# Nanobody mutations against a LysR family transcriptional regulator

The chemical problem at this site is to cover a mostly helical surface of aromatic, aliphatic and methionine side chains while accommodating the glutamates beside them. The target is a LysR family transcriptional regulator from Bacteroidota, possibly a single domain of it, and the binder is a nanobody. All structures and binding effects described here are computed, not measured.

Target sequence: MFDFRLKVFDTVAKRLNFTKAANELNITQPAVTKHIKEIELNFNIKLFERNGTKIKLTKAGEILLKYTEEILVMSQMC

Starting nanobody: QVQLQESGGGLVQAGGSLRLSCTYSGQSSSISIMGWFRQAPGKERETVATIFFFFNYKQYADAVKGRFTISRDNAKDTVYLEMNSLKPEDTAVYYCASLSRSSSGRPTVNWGQGTQVTVSS

Predicted structure:
Amino acid sequence: MFDFRLKVFDTVAKRLNFTKAANELNITQPAVTKHIKEIELNFNIKLFERNGTKIKLTKAGEILLKYTEEILVMSQMC
Amino acid sequence: QVQLQESGGGLVQAGGSLRLSCTYSGQSSSISIMGWFRQAPGKERETVATIFFFFNYKQYADAVKGRFTISRDNAKDTVYLEMNSLKPEDTAVYYCASLSRSSSGRPTVNWGQGTQVTVSS
């Protein structure tokens, strides 16, 4: 079940800020962190890394963002 | 477009093993995910196993975990489903499917024709 967690990831990827993403989704920042961590554990990847005082997508994060639509389609094919 | 050819189905006794193959061809360079699905008579099609090309990640239906293995041989453009400890309830038509991108960039699903697996008691 990836639908909401992938929406959380997409939002963090666009804002590059966990607090801003939490506010946009109307959920807590710890909930955003938990959803991201669940994706990371499920795929055994890291999605974000430090870029000075900000964050950026990792290479695996860029790949996941690129293929989000396919993952959602696959999860709903039954 | 992507073309899929399944093979390896047949009749097997319960407890037996079978390996299905799905060879992909055509405009297959954008395939990102492939999977095996099955449909028993009078039932809806269900996911059996999926393999993600970009993370080397696999998922299985609960009913087949520990018995079935999905794998990929990129040199042969083939995805396999190894089925062990087969049960009569595994009897179904098994379909291979691929997710790729059309020329417009939208996700496109392609299905094989299916291969019959029959498990006798």

Numbering is sequential along each chain and follows no antibody scheme. Initially, the binder's CDR2 covers the target surface around F43, I63 and I71, while CDR1 lies near target Y67 and E70. CDR3 and the framework meet the target's stretch from E69 to C78. Each round mutates the incumbent, the best design so far, and only mutations that improve on it are carried forward.

## Round 1: L99I

Binder L99, in CDR3, rests against target E70, V73 and M74. Changing it to isoleucine is predicted to be helpful, and this variant becomes the incumbent. I99 keeps those partners and adds target M77, while target M74 exchanges binder F37 for F52. Branching nearer the backbone probably fits this nonpolar patch better at the same volume.

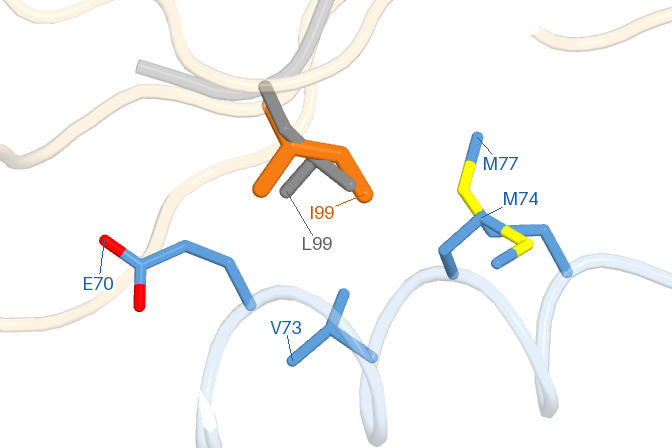
L99I beside target E70, V73, M74 and M77, with the old side chain gray, the new one orange and target residues blue. Only one of the repeated predictions is pictured each time, with dashes for its possible hydrogen bonds; the text counts only contacts that most of the models share.

## Round 2: S32P and R101Y

Binder S32, in CDR1, touches target Y67, and R101, in CDR3, forms salt bridges with target E69 and E70. With both replaced, predicted binding is reduced. P32 contacts target Y67 and E70, and Y101 hydrogen-bonds to E70, but the salt bridges disappear. Lost charge pairing is a plausible cause, although proline may also constrain CDR1 unfavorably.

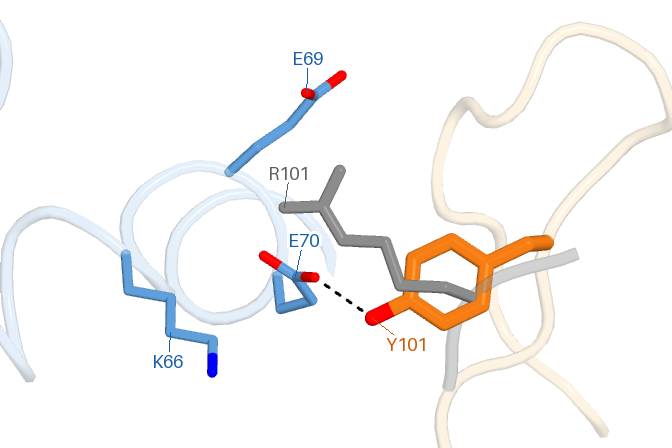
R101Y with target K66, E69 and E70.

## Round 3: S32R

Arginine replaces the small binder serine next to target Y67. The mutation is predicted to be very harmful. R32 gains a backbone hydrogen bond to target Y67 and a salt bridge with E70, yet binder F52, F54 and F55 lose target M74, I71 and A60, respectively. The long side chain may disturb CDR2 packing more than its polar bonds repay.

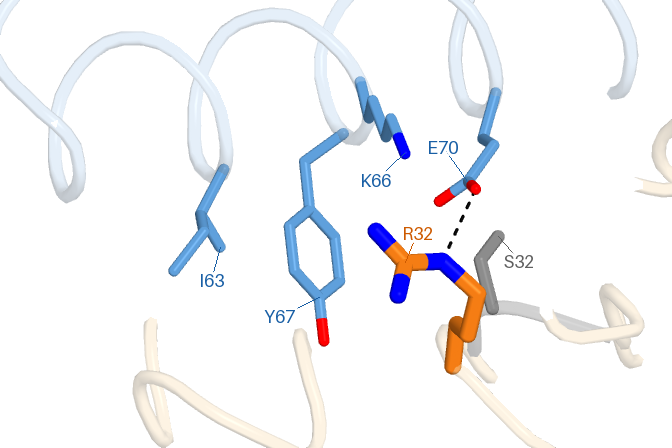
S32R with target I63, K66, Y67 and E70.

## Round 4: F52W and F55L

In CDR2, binder F52 meets target F43, I71 and M74, while F55 nestles among target F43, I45, A60, I63 and L64. The pair is predicted to be harmful. W52 retains its partners, whereas L55 reaches only target F43. An underfilled pocket at position 55 is the likelier explanation, though neither mutation is isolated.

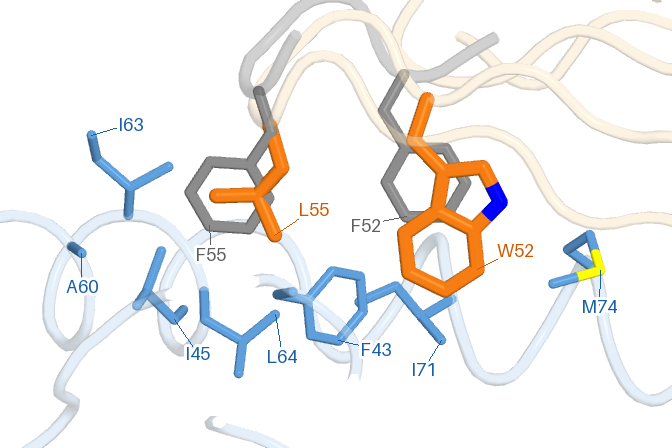
F55L and F52W with target F43, I45, A60, I63, L64, I71 and M74.

## Round 5: F52L

Leucine takes the place of the binder ring that touches target F43, I71 and M74. Predicted binding is reduced. L52 trades target M74 for Y67, and binder S32 gains hydrogen bonds, but binder F54 and F55 lose target I71 and A60. The ring may help seat its CDR2 neighbors.

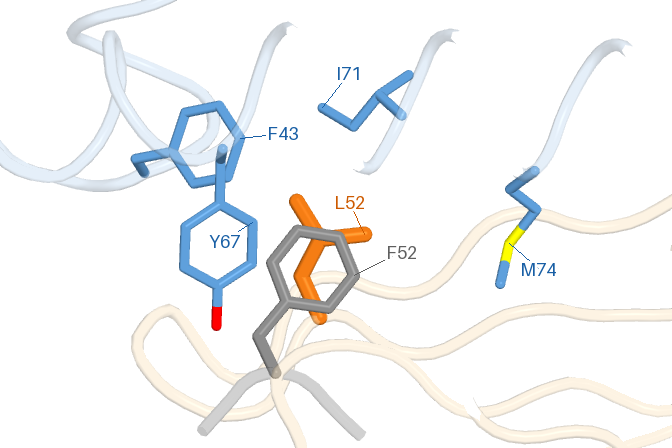
F52L with target F43, Y67, I71 and M74.

## Round 6: I99A and V109A

Binder I99 spans target E70, V73, M74 and M77, and V109, also in CDR3, touches M77. Shortening both sharply reduces predicted binding. The nanobody shifts, leaving A99 against target E70 and M74 and A109 against V73 and M74. Neither reaches target M77, which suggests that two methyl groups are too little to cover this patch.

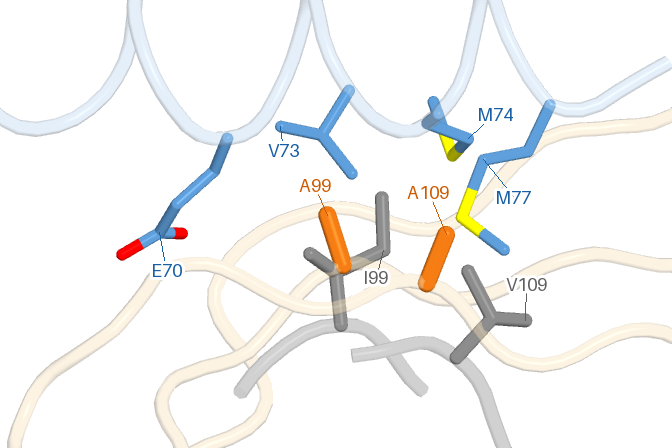
I99A and V109A with target E70, V73, M74 and M77.

## Round 7: F52P and I99L

Proline replaces binder F52, the partner of target F43, I71 and M74, and leucine replaces I99, which lies along target E70, V73, M74 and M77. Together they are predicted to be very harmful. The binder repositions, P52 makes no lasting contact, and L99 misses target M77. Beyond undoing round 1, the pair removes a ring and may distort CDR2.

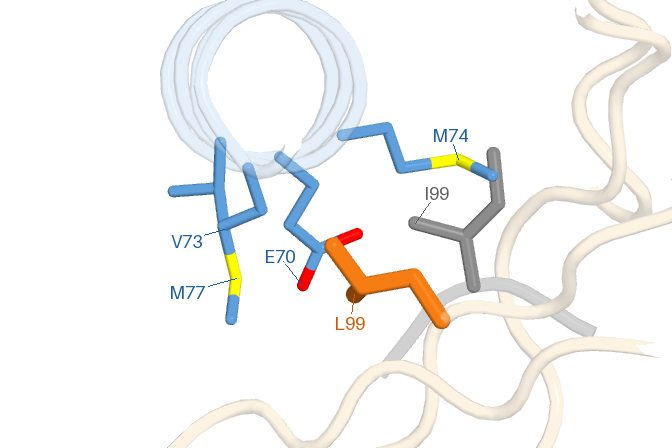
I99L with target E70, V73, M74 and M77.

## Round 8: F55Y and R101F

Binder F55 occupies the pocket lined by target F43, I45, A60, I63 and L64, and R101 pairs with target E69 and E70. Predicted binding is greatly reduced by the double mutation. The variant cannot be placed reliably, so its contacts are unknown. A hydroxyl in a nonpolar pocket, the loss of positive charge, or both could be responsible.

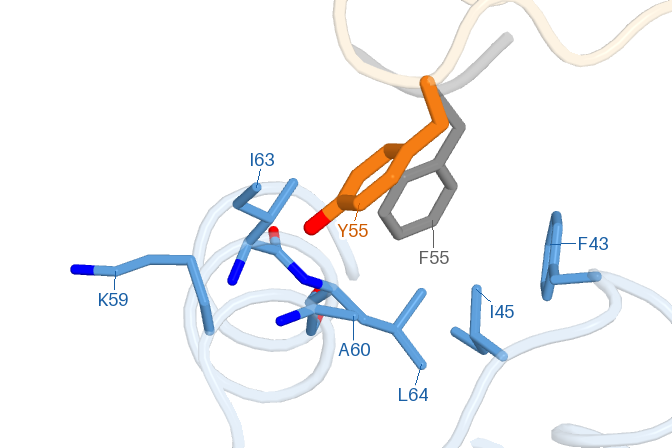
F55Y, overlaid on the earlier design's pose, with target F43, I45, K59, A60, I63 and L64.

## Round 9: F54L

Binder F54, in CDR2, lies against target I63, Y67 and I71. Leucine here is predicted to be very harmful. L54 keeps target I63 and Y67 but loses I71. A flat aromatic face probably suits this surface, which includes a tyrosine ring, better than a branched aliphatic group does.

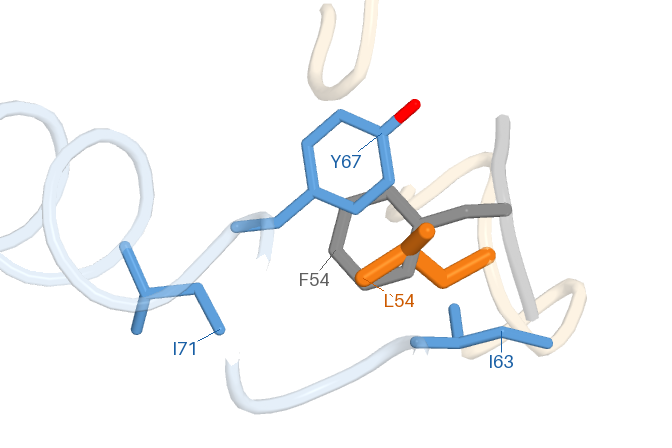
F54L with target I63, Y67 and I71.

## Round 10: S32H and R101W

Rings replace binder S32, beside target Y67, and R101, the partner of target E69 and E70. The result is a large reduction in predicted binding. No dependable arrangement of the complex emerges. Crowding and lost salt bridges are both possible reasons, and the two mutations cannot be separated.

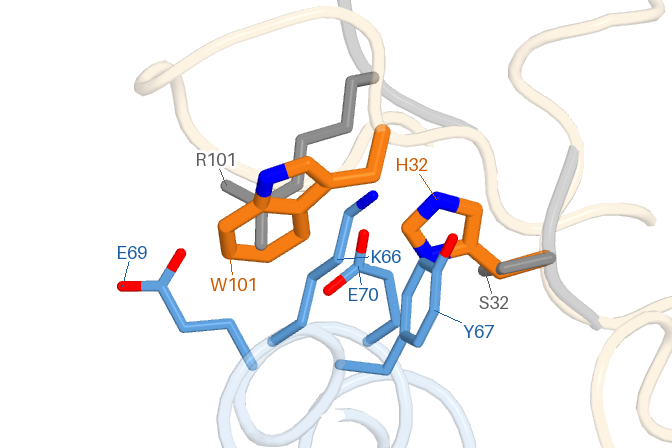
R101W and S32H, overlaid on the earlier design's pose, with target K66, Y67, E69 and E70.

## Round 11: F54M

Methionine replaces binder F54 against target I63, Y67 and I71. This mutation is predicted to be harmful, though less so than leucine. M54 preserves all those partners, so contacts alone do not explain the loss. Its flexible chain may follow the surface without matching the broad face of a ring.

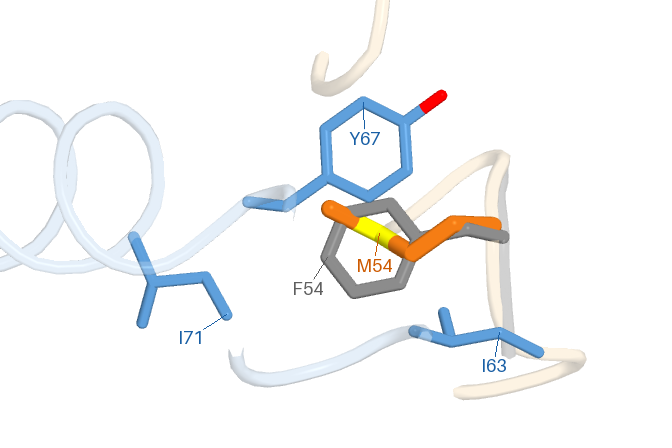
F54M with target I63, Y67 and I71.

## Round 12: T50Y and A97M

Binder T50, in CDR2, touches target M74, while A97, in CDR3, only grazes target M77. Enlarging both improves predicted binding, and the variant becomes the incumbent. Y50 reaches target M74 and C78, and M97 meets M74 and M77. Binder framework residues F37 and T47 pick up target M74 and C78, respectively, as F52 releases M74. Fuller coverage of this sulfur-rich patch probably accounts for the gain, which belongs to the pair.

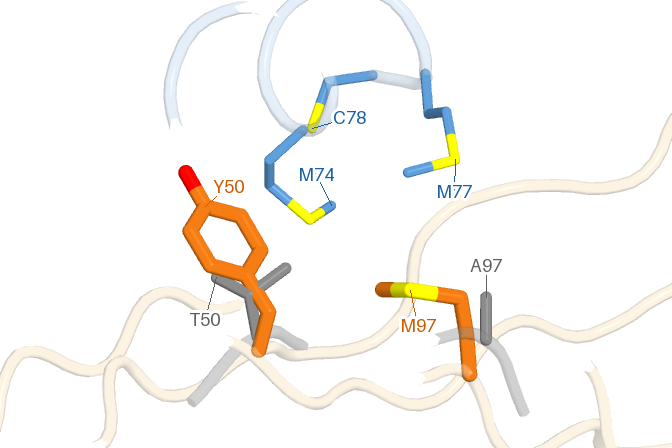
T50Y and A97M with target M74, M77 and C78.

## Round 13: F52L

In the new incumbent, binder F52 touches target F43 and I71. Leucine again reduces predicted binding. L52 keeps both and adds target Y67, and binder S32 gains hydrogen bonds, but binder I33, F37 and T47 lose target M74, M77 and C78, respectively. As in round 5, removing the ring appears to loosen packing elsewhere.

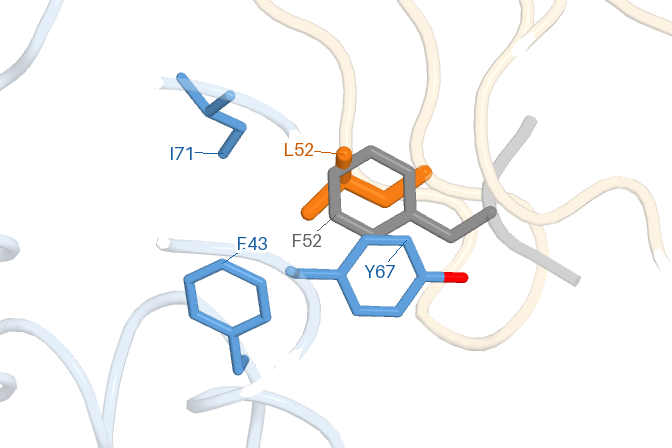
F52L with target F43, Y67 and I71.

## Round 14: I99W

Tryptophan replaces binder I99 amid target E70, V73, M74 and M77. Predicted binding is severely reduced. The modelled complex is too uncertain for contacts to be assigned. The indole is probably too bulky for a space that isoleucine already fills.

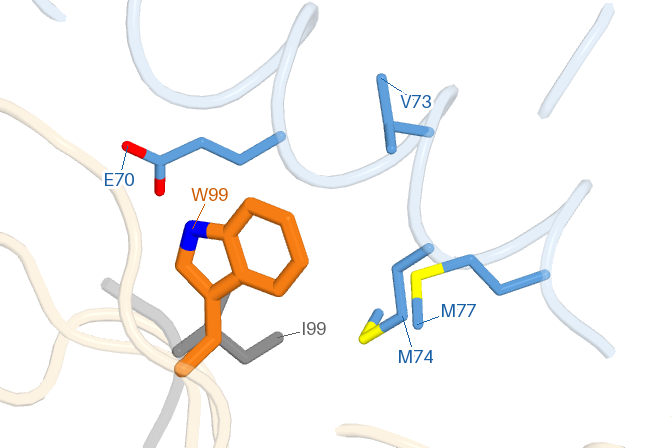
I99W with target E70, V73, M74 and M77.

## Round 15: F54L

Binder F54 now contacts only target I63 and Y67. Leucine is once more predicted to be very harmful. L54 retains both partners, and binder Y57 gains target F2, so the contacts offer no explanation. The repeated result points to the ring's shape or aromaticity, more than to the I71 contact lost in round 9.

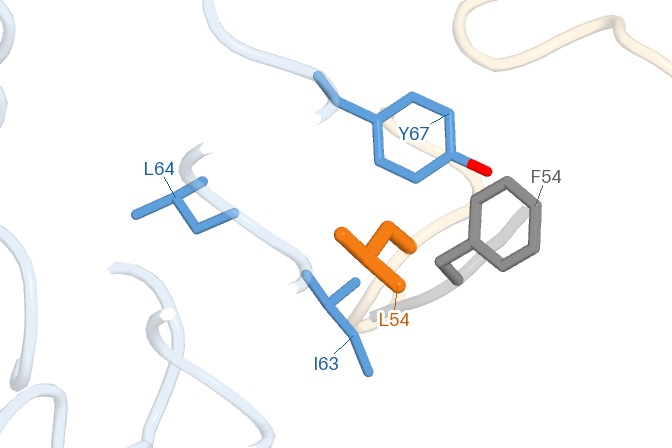
F54L with target I63, L64 and Y67.

## Round 16: Y57F

Binder Y57, in CDR2, leans on target N42 and F43 and hydrogen-bonds to N42. Removing its hydroxyl is predicted to be harmful. F57 still touches both residues but cannot form the hydrogen bond, which is the likely source of the loss.

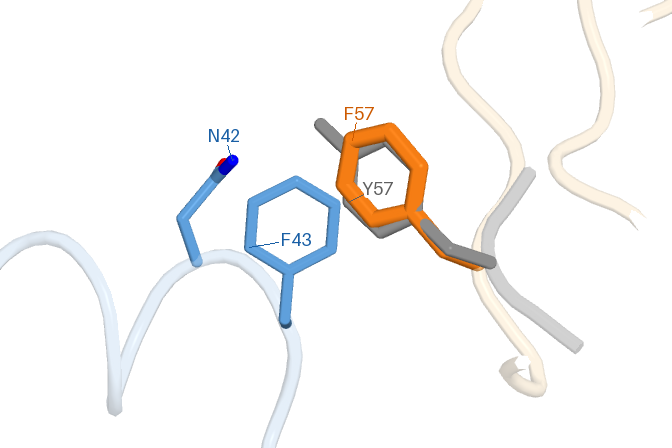
Y57F with target N42 and F43.

## Round 17: Y50T and I99L

Binder Y50, against target M74 and C78, and I99, against target E70, V73, M74 and M77, return to their starting identities. Predicted binding is reduced. T50 loses target C78 and L99 loses M77. Binder M97 also gives up target M74, and R101 its salt bridge with target E69. M97 by itself apparently cannot make up for both reversions.

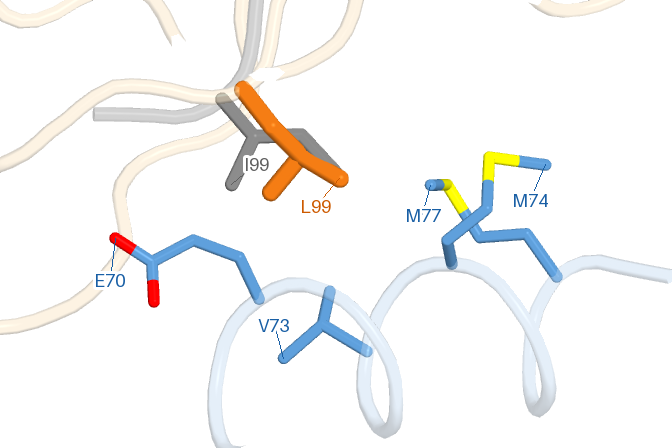
I99L with target E70, V73, M74 and M77.

## Round 18: F52I and Y57S

Binder F52 contacts target F43 and I71, and Y57 engages target N42 and F43. Replacing both is predicted to be very harmful. I52 keeps its partners, but S57 loses target N42 entirely, and binder F55 loses target A60. Serine seems too short to deliver its hydroxyl, and both mutations remove aromatic surface from around target F43.

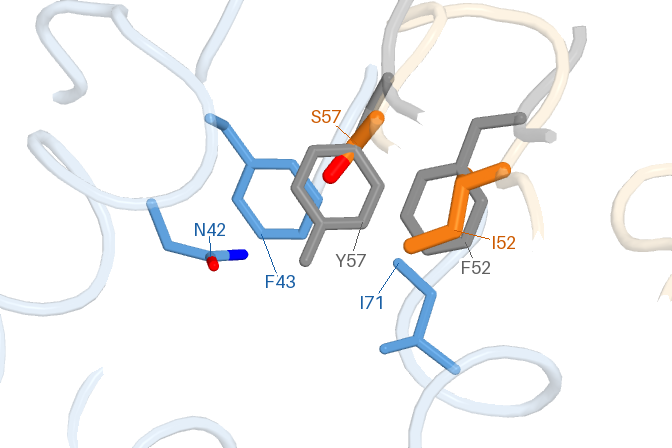
F52I and Y57S with target N42, F43 and I71.

## Round 19: F54S and R101T

Binder F54 covers target I63 and Y67, while R101 pairs with target E69 and E70 and hydrogen-bonds to the backbone of target K66. With small polar residues at both positions, predicted binding is greatly reduced. No trustworthy binding mode is found. Losing a ring and a charge together may leave too little to orient the nanobody.

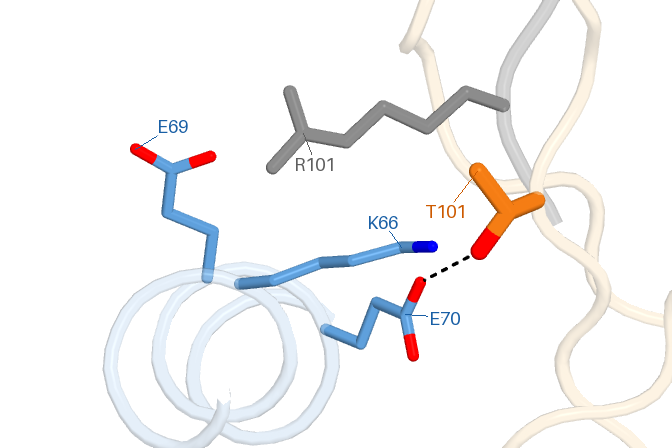
R101T with target K66, E69 and E70.

## The final design: T50Y, A97M and L99I

The best design overall is the incumbent from round 12. Its predicted binding is greatly improved over the start, and confidence in its modelled interface is moderate.

Final nanobody: QVQLQESGGGLVQAGGSLRLSCTYSGQSSSISIMGWFRQAPGKERETVAYIFFFFNYKQYADAVKGRFTISRDNAKDTVYLEMNSLKPEDTAVYYCMSISRSSSGRPTVNWGQGTQVTVSS

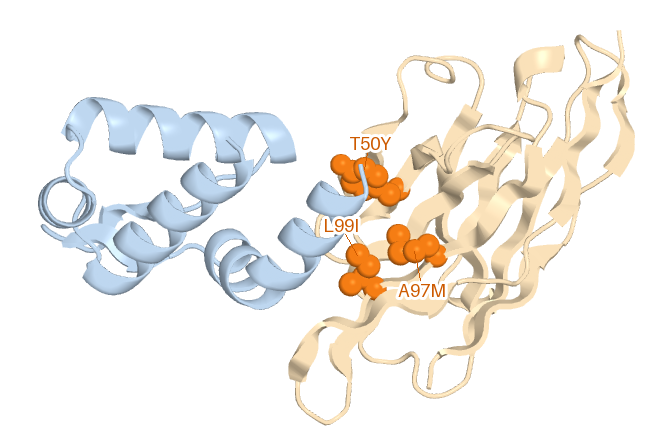
The final complex, with the target pale blue, the binder pale orange and side chains that differ from the start as orange spheres.

## What the target wants from a binder

The predictions favor an aromatic CDR2. Binder F52 covers target F43 and I71, F54 covers I63 and Y67, and F55 fills the pocket between F43 and L64. Phenylalanine is best supported at positions 52 and 54, where single mutations test it. Binder position 57 favors tyrosine, whose hydroxyl reaches target N42.

Around target V73, M74, M77 and C78, the predictions favor close, largely nonpolar packing: isoleucine at binder position 99, with Y50 and M97 as a pair. Binder I33, F37, V109 and W111 complete this cover. Arginine at binder position 101 complements target E69 and E70, although it is only ever replaced alongside another mutation, and serine fares best among the residues tried at binder position 32.

The predictions argue against removing the CDR2 rings, forcing tryptophan into position 99, shrinking positions 99 and 109 together, or adding polar bonds at the expense of existing nonpolar packing.